User: The target is a glutaredoxin domain-containing protein from a Bacteroidota bacterium: MDFTICISPTCPTCISTLQSLEEMNVRLTVRNIDKSEHSLCPSPIIPALYQGHNLIAYGNDIIKYFDS

The starting binder is a nanobody: QVQLQESGGGLVQAGGSLRLSCAASGSDDIVWSMGWYRQAPGKEREFVAAISLVGSIKYADSVKGRFTISRDNAKNTVYLQMNSLKPEDTAVYYCAVSIIINQEPEYWGQGTQVTVSS

Here is the predicted structure of the unmutated complex.
């Protein structure tokens, strides 16, 4: 299934999360909340991991989701 | 939906330098990986260099120390500074990008010719 992570390029936590995901060989699409319609990334907290329209995890829980 | 605009190719003497640029547009999703491949006549397309949004860089062994890849994330533009060029570097250089972390390129430019004369 396709995962999408919603981020802002100026968010340091987002950047560190993306670095970790790259090192873990996780495949996902990266969406910029500054350019995307709010309905595509409705979470008030970033980084936010979605599968389709379902919020899976946000913040530090994103790495934990893929580690388990 | 991603559109790529390449520039900077041309003819140069051996030992010279060229700088390639490629601007990506047309995607709501972030361009994760931006890079360059090349294809010489009669050969298969080969990897040259790539840089991720977070600054992770890879080079082909044949270009390490001579080529430098960089990107400007605000402009969605990737650059390839090619120094100490050799006739063996003669090829069509293709910009290649992916919007997916850890995936092979999905979008390709039309290519720009680089010719290195001895």
């Amino acid at each position: 299934m396709d995962f999408t992570i919603c981020i802002s390029p100026t968010c340091p936590t987002c950047i560190s999360t993306l670095q970790s995901l790259e090192e873990m060989n996780v495949r996902l699409t990266v969406r910029n909340i500054d350019k995307s319609e709010h309905s595509l990334c409705p979470s008030p907290i970033i980084p936010a991991l979605y599968q389709g329209h379902n919020l899976i995890a946000y913040g530090n829980d994103i790495i934990k989701y893929f580690d388990s | 939906q991603v559109q790529l605009q390449e520039s900077g190719g041309g003819l140069v003497q051996a030992g010279g330098s060229l700088r390639l640029s490629c601007a990506a547009s047309g995607s709501d999703d972030i361009v994760w990986s931006m890079g360059w491949y090349r294809q010489a006549p009669g050969k298969e397309r080969e990897f040259v260099a790539a840089i991720s949004l977070v600054g992770s860089i890879k080079y082909a062994d044949s270009v390490k120390g001579r080529f430098t890849i960089s990107r400007d994330n605000a402009k969605n533009t990737v650059y390839l500074q090619m120094n100490s060029l050799k006739p063996e570097d003669t090829a069509v250089y293709y910009c290649a990008v992916s919007i997916i972390i850890n995936q092979e390129p999905e979008y390709w430019g039309q290519g720009t010719q680089v010719t290195v004369s001895s």

Where do they meet?

Reply: The structures and binding effects here are a prediction model's presumably reasonable guesses, not measurements. Numbering runs sequentially along each chain, without an antibody scheme.

The site includes a target strand, L28 to N32, and a helix carrying L18, Q19 and E22. The binder's CDR1 and CDR3 loops make backbone hydrogen bonds with the strand, while CDR2 meets the helix. Each candidate is made from the best design so far and compared with it.

User: What happens with N to I at position 102?

Reply: N102 in CDR3 touches target N25 and hydrogen-bonds to the backbone of E22 and V26. The candidate ranks worse, so N102 stays. Its placement is too uncertain to describe, but an isoleucine side chain cannot make those hydrogen bonds, which may be the cost.

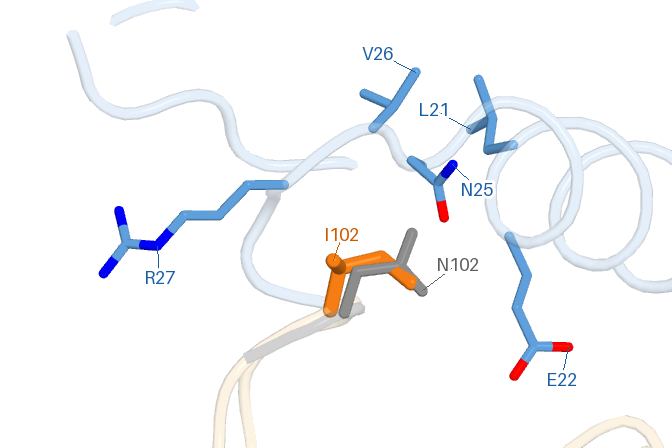
N to I at binder position 102 near target E22, N25 and V26, with the old side chain gray, the new one orange and target residues blue. Each close-up shows one of several predicted models, with close polar atoms joined by dashes; the discussion ignores those that don't recur across predictions.

User: And V to S at position 54?

Reply: V54 in CDR2 rests against target Q19. The swap is predicted to impair binding and is dropped. Serine still touches Q19, and binder I101 gains target L18, so the contacts do not explain the decline.

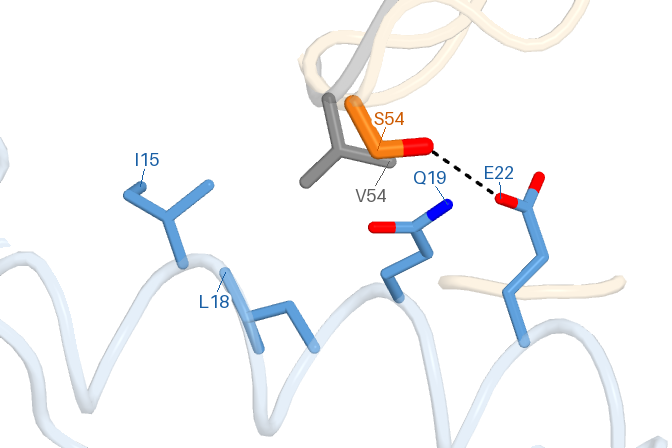
V to S at binder position 54, with target L18, Q19 and E22.

User: What about I to W at position 100?

Reply: I100 in CDR3 lies against target R27 and L28. This candidate comes out ahead in the prediction and is carried forward. Tryptophan keeps both contacts and adds target D2 and T29, while binder I99 also gains T29. The broad ring probably covers more of the strand.

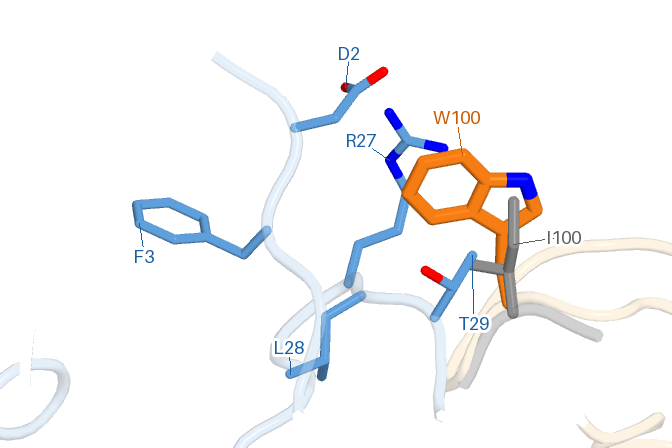
I to W at binder position 100, with target D2, R27, L28 and T29.

User: How about D to N at position 29 with I to V at position 101?

Reply: D29 in CDR1 touches target T29 and forms a salt bridge with R31. I101 in CDR3 contacts target E22, L28 and V30, with a backbone hydrogen bond to L28. Together the swaps are predicted to stabilize the complex, and both are kept.

Binder N29 trades the old contacts for a hydrogen bond to the backbone of target V30. V101 loses target V30 but retains the rest. The new bond may outweigh the salt bridge, though neither swap can be credited alone.

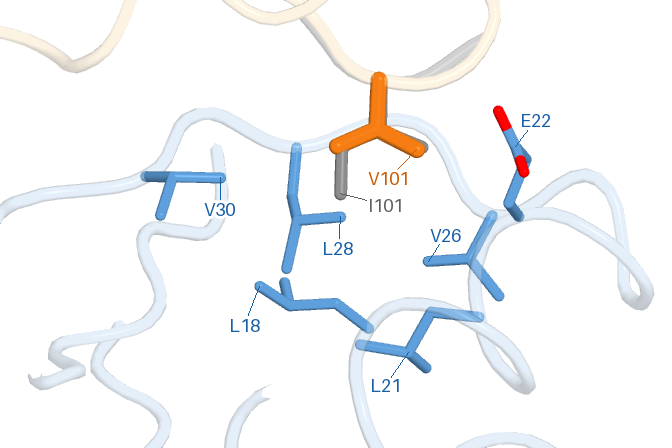
I to V at binder position 101, with target E22, L28 and V30.

User: What does L to Y at position 53 do?

Reply: L53 in CDR2 only grazes target L18. The candidate ranks better and becomes the best design so far. Tyrosine makes fuller contact with L18, probably because its ring reaches farther toward that nonpolar side chain.

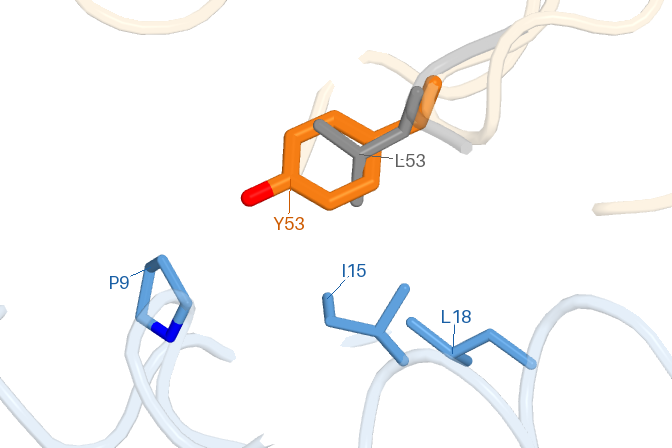
L to Y at binder position 53, with target P9, I15 and L18.

User: And I to V at position 30 with Y to L at position 53?

Reply: I30 in CDR1 sits against target I7, V30 and N32, pairing its backbone with V30, while binder Y53 meets target L18. The pair comes out behind in the prediction and is set aside. Valine keeps the backbone bond but loses I7, and leucine hardly reaches L18. Reduced nonpolar contact at either position could be responsible.

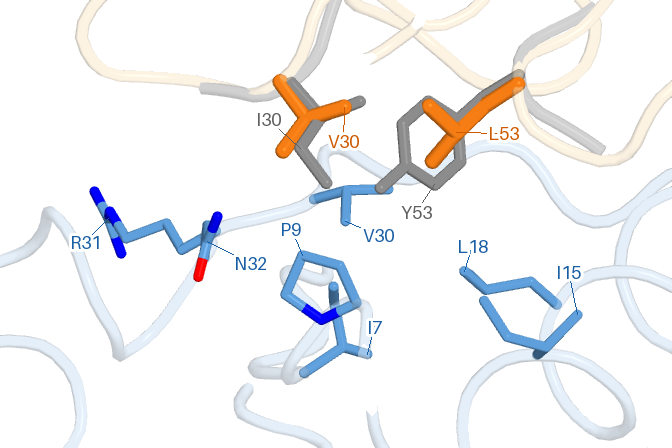
I to V at binder position 30 and Y to L at position 53, with target I7, L18, V30 and N32.

User: What about V to E at position 101?

Reply: Binder V101 touches target E22 and L28 and bonds to the L28 backbone. The swap is predicted to destabilize the complex greatly, so valine stays. Glutamate keeps these contacts and adds a hydrogen bond to the E22 backbone, but binder W32 and N102 lose their hydrogen bonds to E22. A negative charge beside that acidic residue probably disrupts the surrounding network.

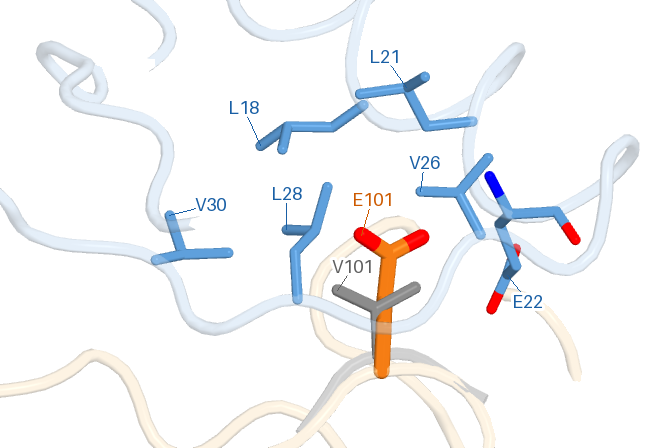
V to E at binder position 101, with target L21, E22 and L28.

User: How does S to K at position 56 fare?

Reply: S56 in CDR2 hydrogen-bonds to target E22. Predicted binding is about unchanged, and serine remains. Lysine lies against E22 and forms a salt bridge with target E23, perhaps just compensating for the lost hydrogen bond.

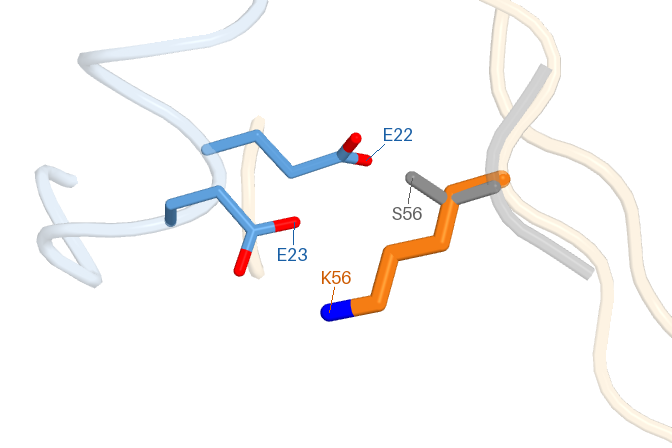
S to K at binder position 56, with target E22 and E23.

User: What about I to Y at position 30 with I to L at position 99?

Reply: Binder I30 contacts target I7, V30 and N32, and I99 in CDR3 touches target T29. This candidate ranks far worse, and neither swap is kept. Tyrosine preserves the contacts and adds a hydrogen bond to N32, while leucine only brushes target L28 and T29. Ring bulk or the looser contact at 99 may matter, but the contacts do not explain so large a drop.

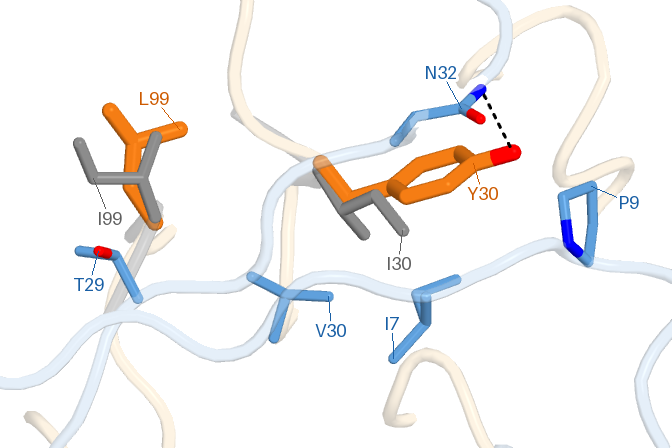
I to Y at binder position 30 and I to L at position 99, with target I7, T29, V30 and N32.

User: And V to N at position 54 with V to W at position 101?

Reply: Binder V54 now touches target L18 and Q19, and V101 meets target E22 and L28. The pair is predicted to impair binding severely and is discarded. No reliable arrangement emerges. Tryptophan may crowd the space between helix and strand, or asparagine may suit L18 poorly.

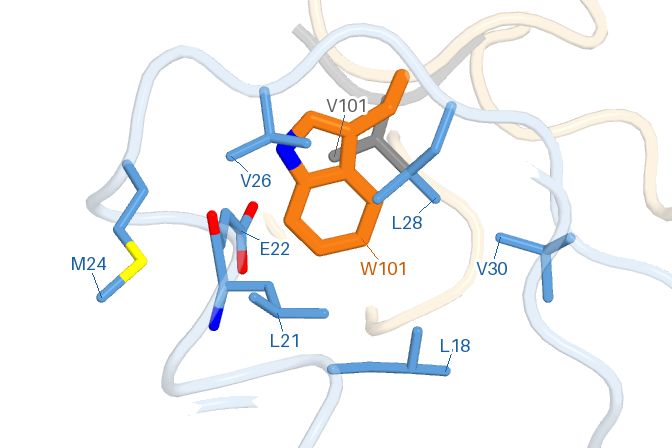
V to W at binder position 101, with target L21, E22 and L28.

User: What happens with V to M at position 101?

Reply: Binder V101 again starts against target E22 and L28. The candidate comes out about level in the prediction, so valine is retained. Methionine preserves these contacts and the backbone bond, and also reaches target L21. There seems to be room for a flexible nonpolar chain, without a clear benefit.

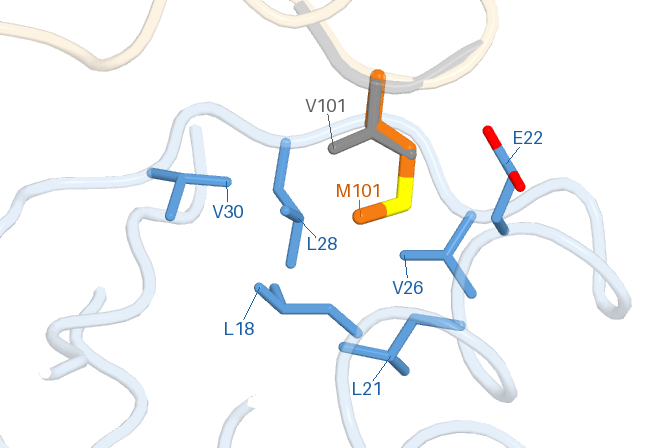
V to M at binder position 101, with target L21, E22 and L28.

User: How about Y to F at position 53?

Reply: Binder Y53 leans on target L18. The two designs rank about the same, and tyrosine stays. Phenylalanine keeps L18 and adds target P9, suggesting that the ring matters more than the hydroxyl.

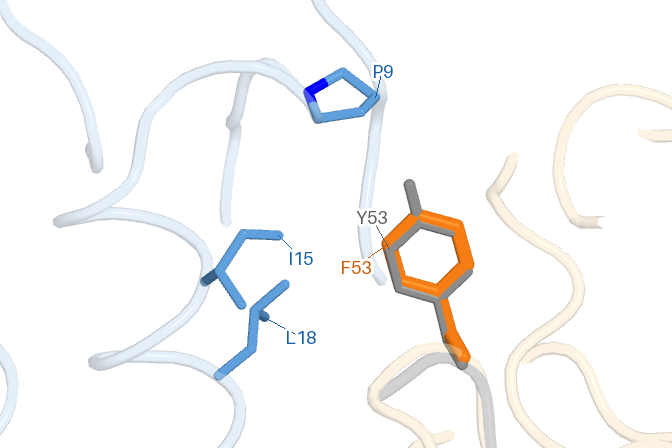
Y to F at binder position 53, with target P9, I15 and L18.

User: What about V to I at position 54 with I to Q at position 99?

Reply: Binder V54 contacts target L18 and Q19, and I99 contacts target T29. These swaps are predicted to destabilize the complex and are dropped. I54 keeps both contacts, but neighboring Y53 loses target L18, and Q99 only skims target L28 and T29. Either loss could contribute.

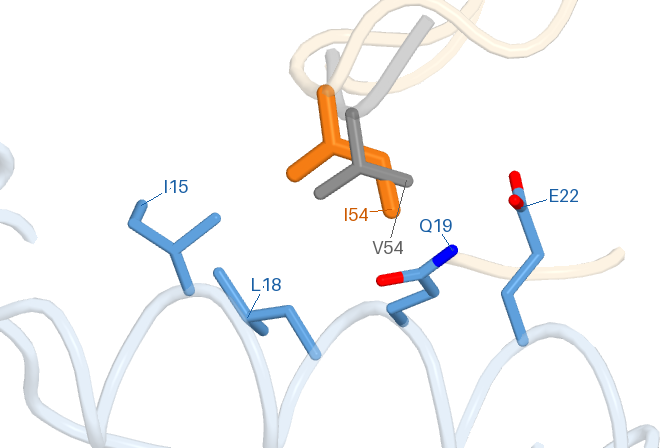
V to I at binder position 54, with target L18 and Q19.

User: And I to R at position 30?

Reply: Binder I30 nestles against target I7, V30 and N32, with its backbone bonded to V30. The candidate comes out far behind in the prediction, so isoleucine stays. Arginine loses all of this, touching target T29 and lying near the positive R31. Binder W32 also loses its hydrogen bond to target E22. Lost packing and charge repulsion probably outweigh gains elsewhere, including a salt bridge from binder D28 to R31.

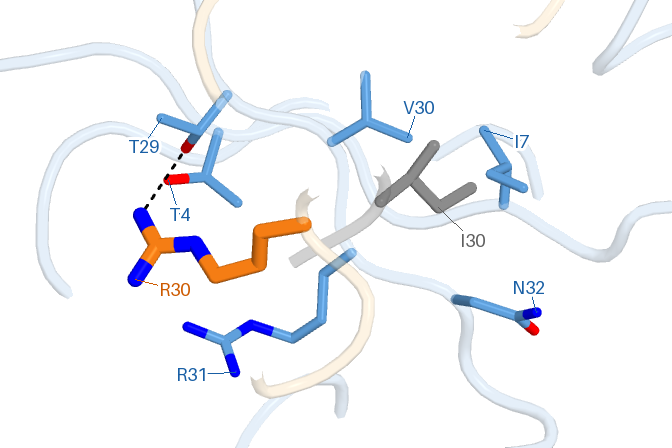
I to R at binder position 30, with target I7, T29, V30 and R31.

User: What does I to Q at position 30 do alongside I to N at position 99?

Reply: Binder I30 meets target I7, V30 and N32, while I99 rests on target T29. The prediction is for greatly impaired binding, and both isoleucines remain. Glutamine touches only V30 and loses the backbone bond. Asparagine contacts T29 and V30 and hydrogen-bonds to the V30 backbone. That gain may not replace the lost nonpolar fit, though the two effects cannot be separated.

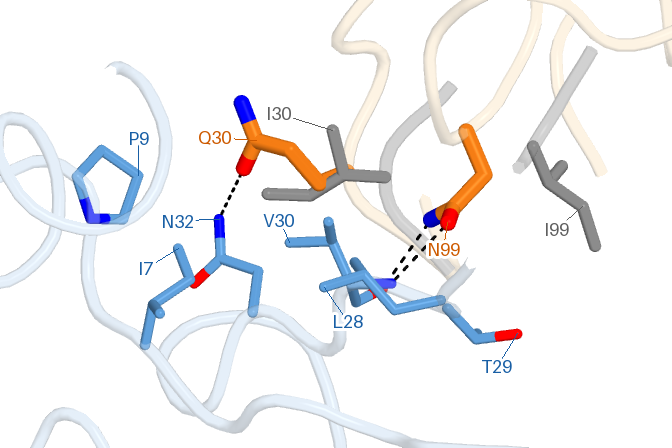
I to Q at binder position 30 and I to N at position 99, with target I7, T29, V30 and N32.

User: How does W to I at position 100 fare?

Reply: Binder W100 spans target D2, R27, L28 and T29. The reversal ranks about the same, and tryptophan is retained. Isoleucine makes only glancing contact with R27, L28 and T29, and binder I99 loses T29. The contacts do not explain the tie. Tryptophan's earlier advantage may matter less after the intervening swaps.

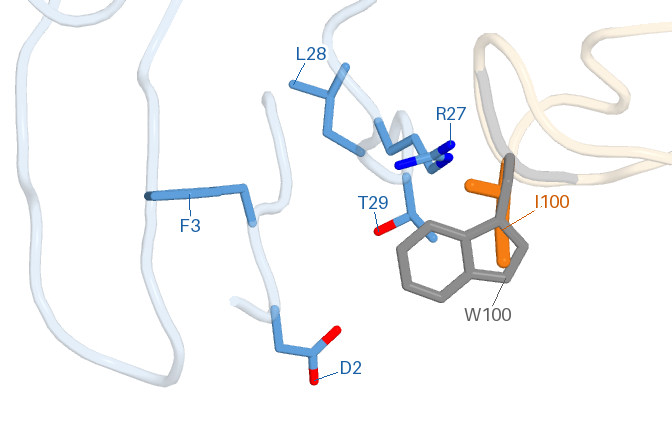
W to I at binder position 100, with target D2, R27, L28 and T29.

User: And W to N at position 100?

Reply: Binder W100 covers that same target patch of D2, R27, L28 and T29. This candidate ranks worse and is not kept. Asparagine touches L28 and hydrogen-bonds to T29, while binder N29 gains contact with target T29 and binder I99 loses it. Since isoleucine is tolerated, nonpolar character may matter more here than size.

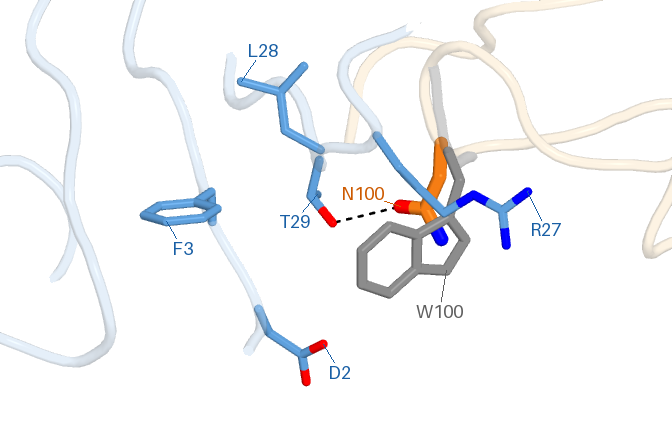
W to N at binder position 100, with target D2, R27, L28 and T29.

User: Which design is best overall?

Reply: It carries D to N at position 29, L to Y at position 53, I to W at position 100 and I to V at position 101. It ranks far better than the start, with a confidently predicted interface.

Its sequence is: QVQLQESGGGLVQAGGSLRLSCAASGSDNIVWSMGWYRQAPGKEREFVAAISYVGSIKYADSVKGRFTISRDNAKNTVYLQMNSLKPEDTAVYYCAVSIWVNQEPEYWGQGTQVTVSS

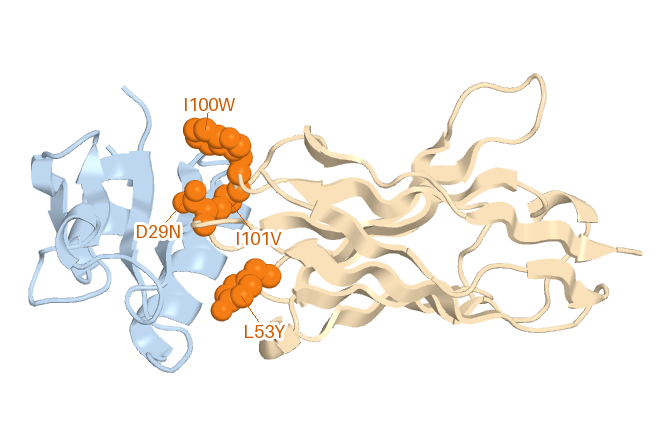
The whole final complex, with the target pale blue, the binder pale orange and side chains that differ from the start as orange spheres.

User: What does this target want from a binder?

Reply: Along the strand, the predictions favor backbone hydrogen bonds from binder positions 30 and 101 to target V30 and L28, surrounded by nonpolar side chains. That means isoleucine at 30, valine or methionine at 101, and tryptophan at 100, where isoleucine does about as well in the final background. Binder N29 and I99 belong to the best design, but neither position is changed alone.

At the helix, they favor an aromatic ring at binder position 53 against target L18, and valine at 54. Binder W32, S52, S56 and N102 surround target E22 with hydrogen bonds, although lysine is tolerated at 56.

The predictions argue against arginine at 30 and glutamate at 101, each near a like charge on the target, and against serine at 54, asparagine at 100 and isoleucine at 102. Large rings at 30 or 101 and polar side chains at 99 also look unfavorable, though that evidence comes only from paired swaps.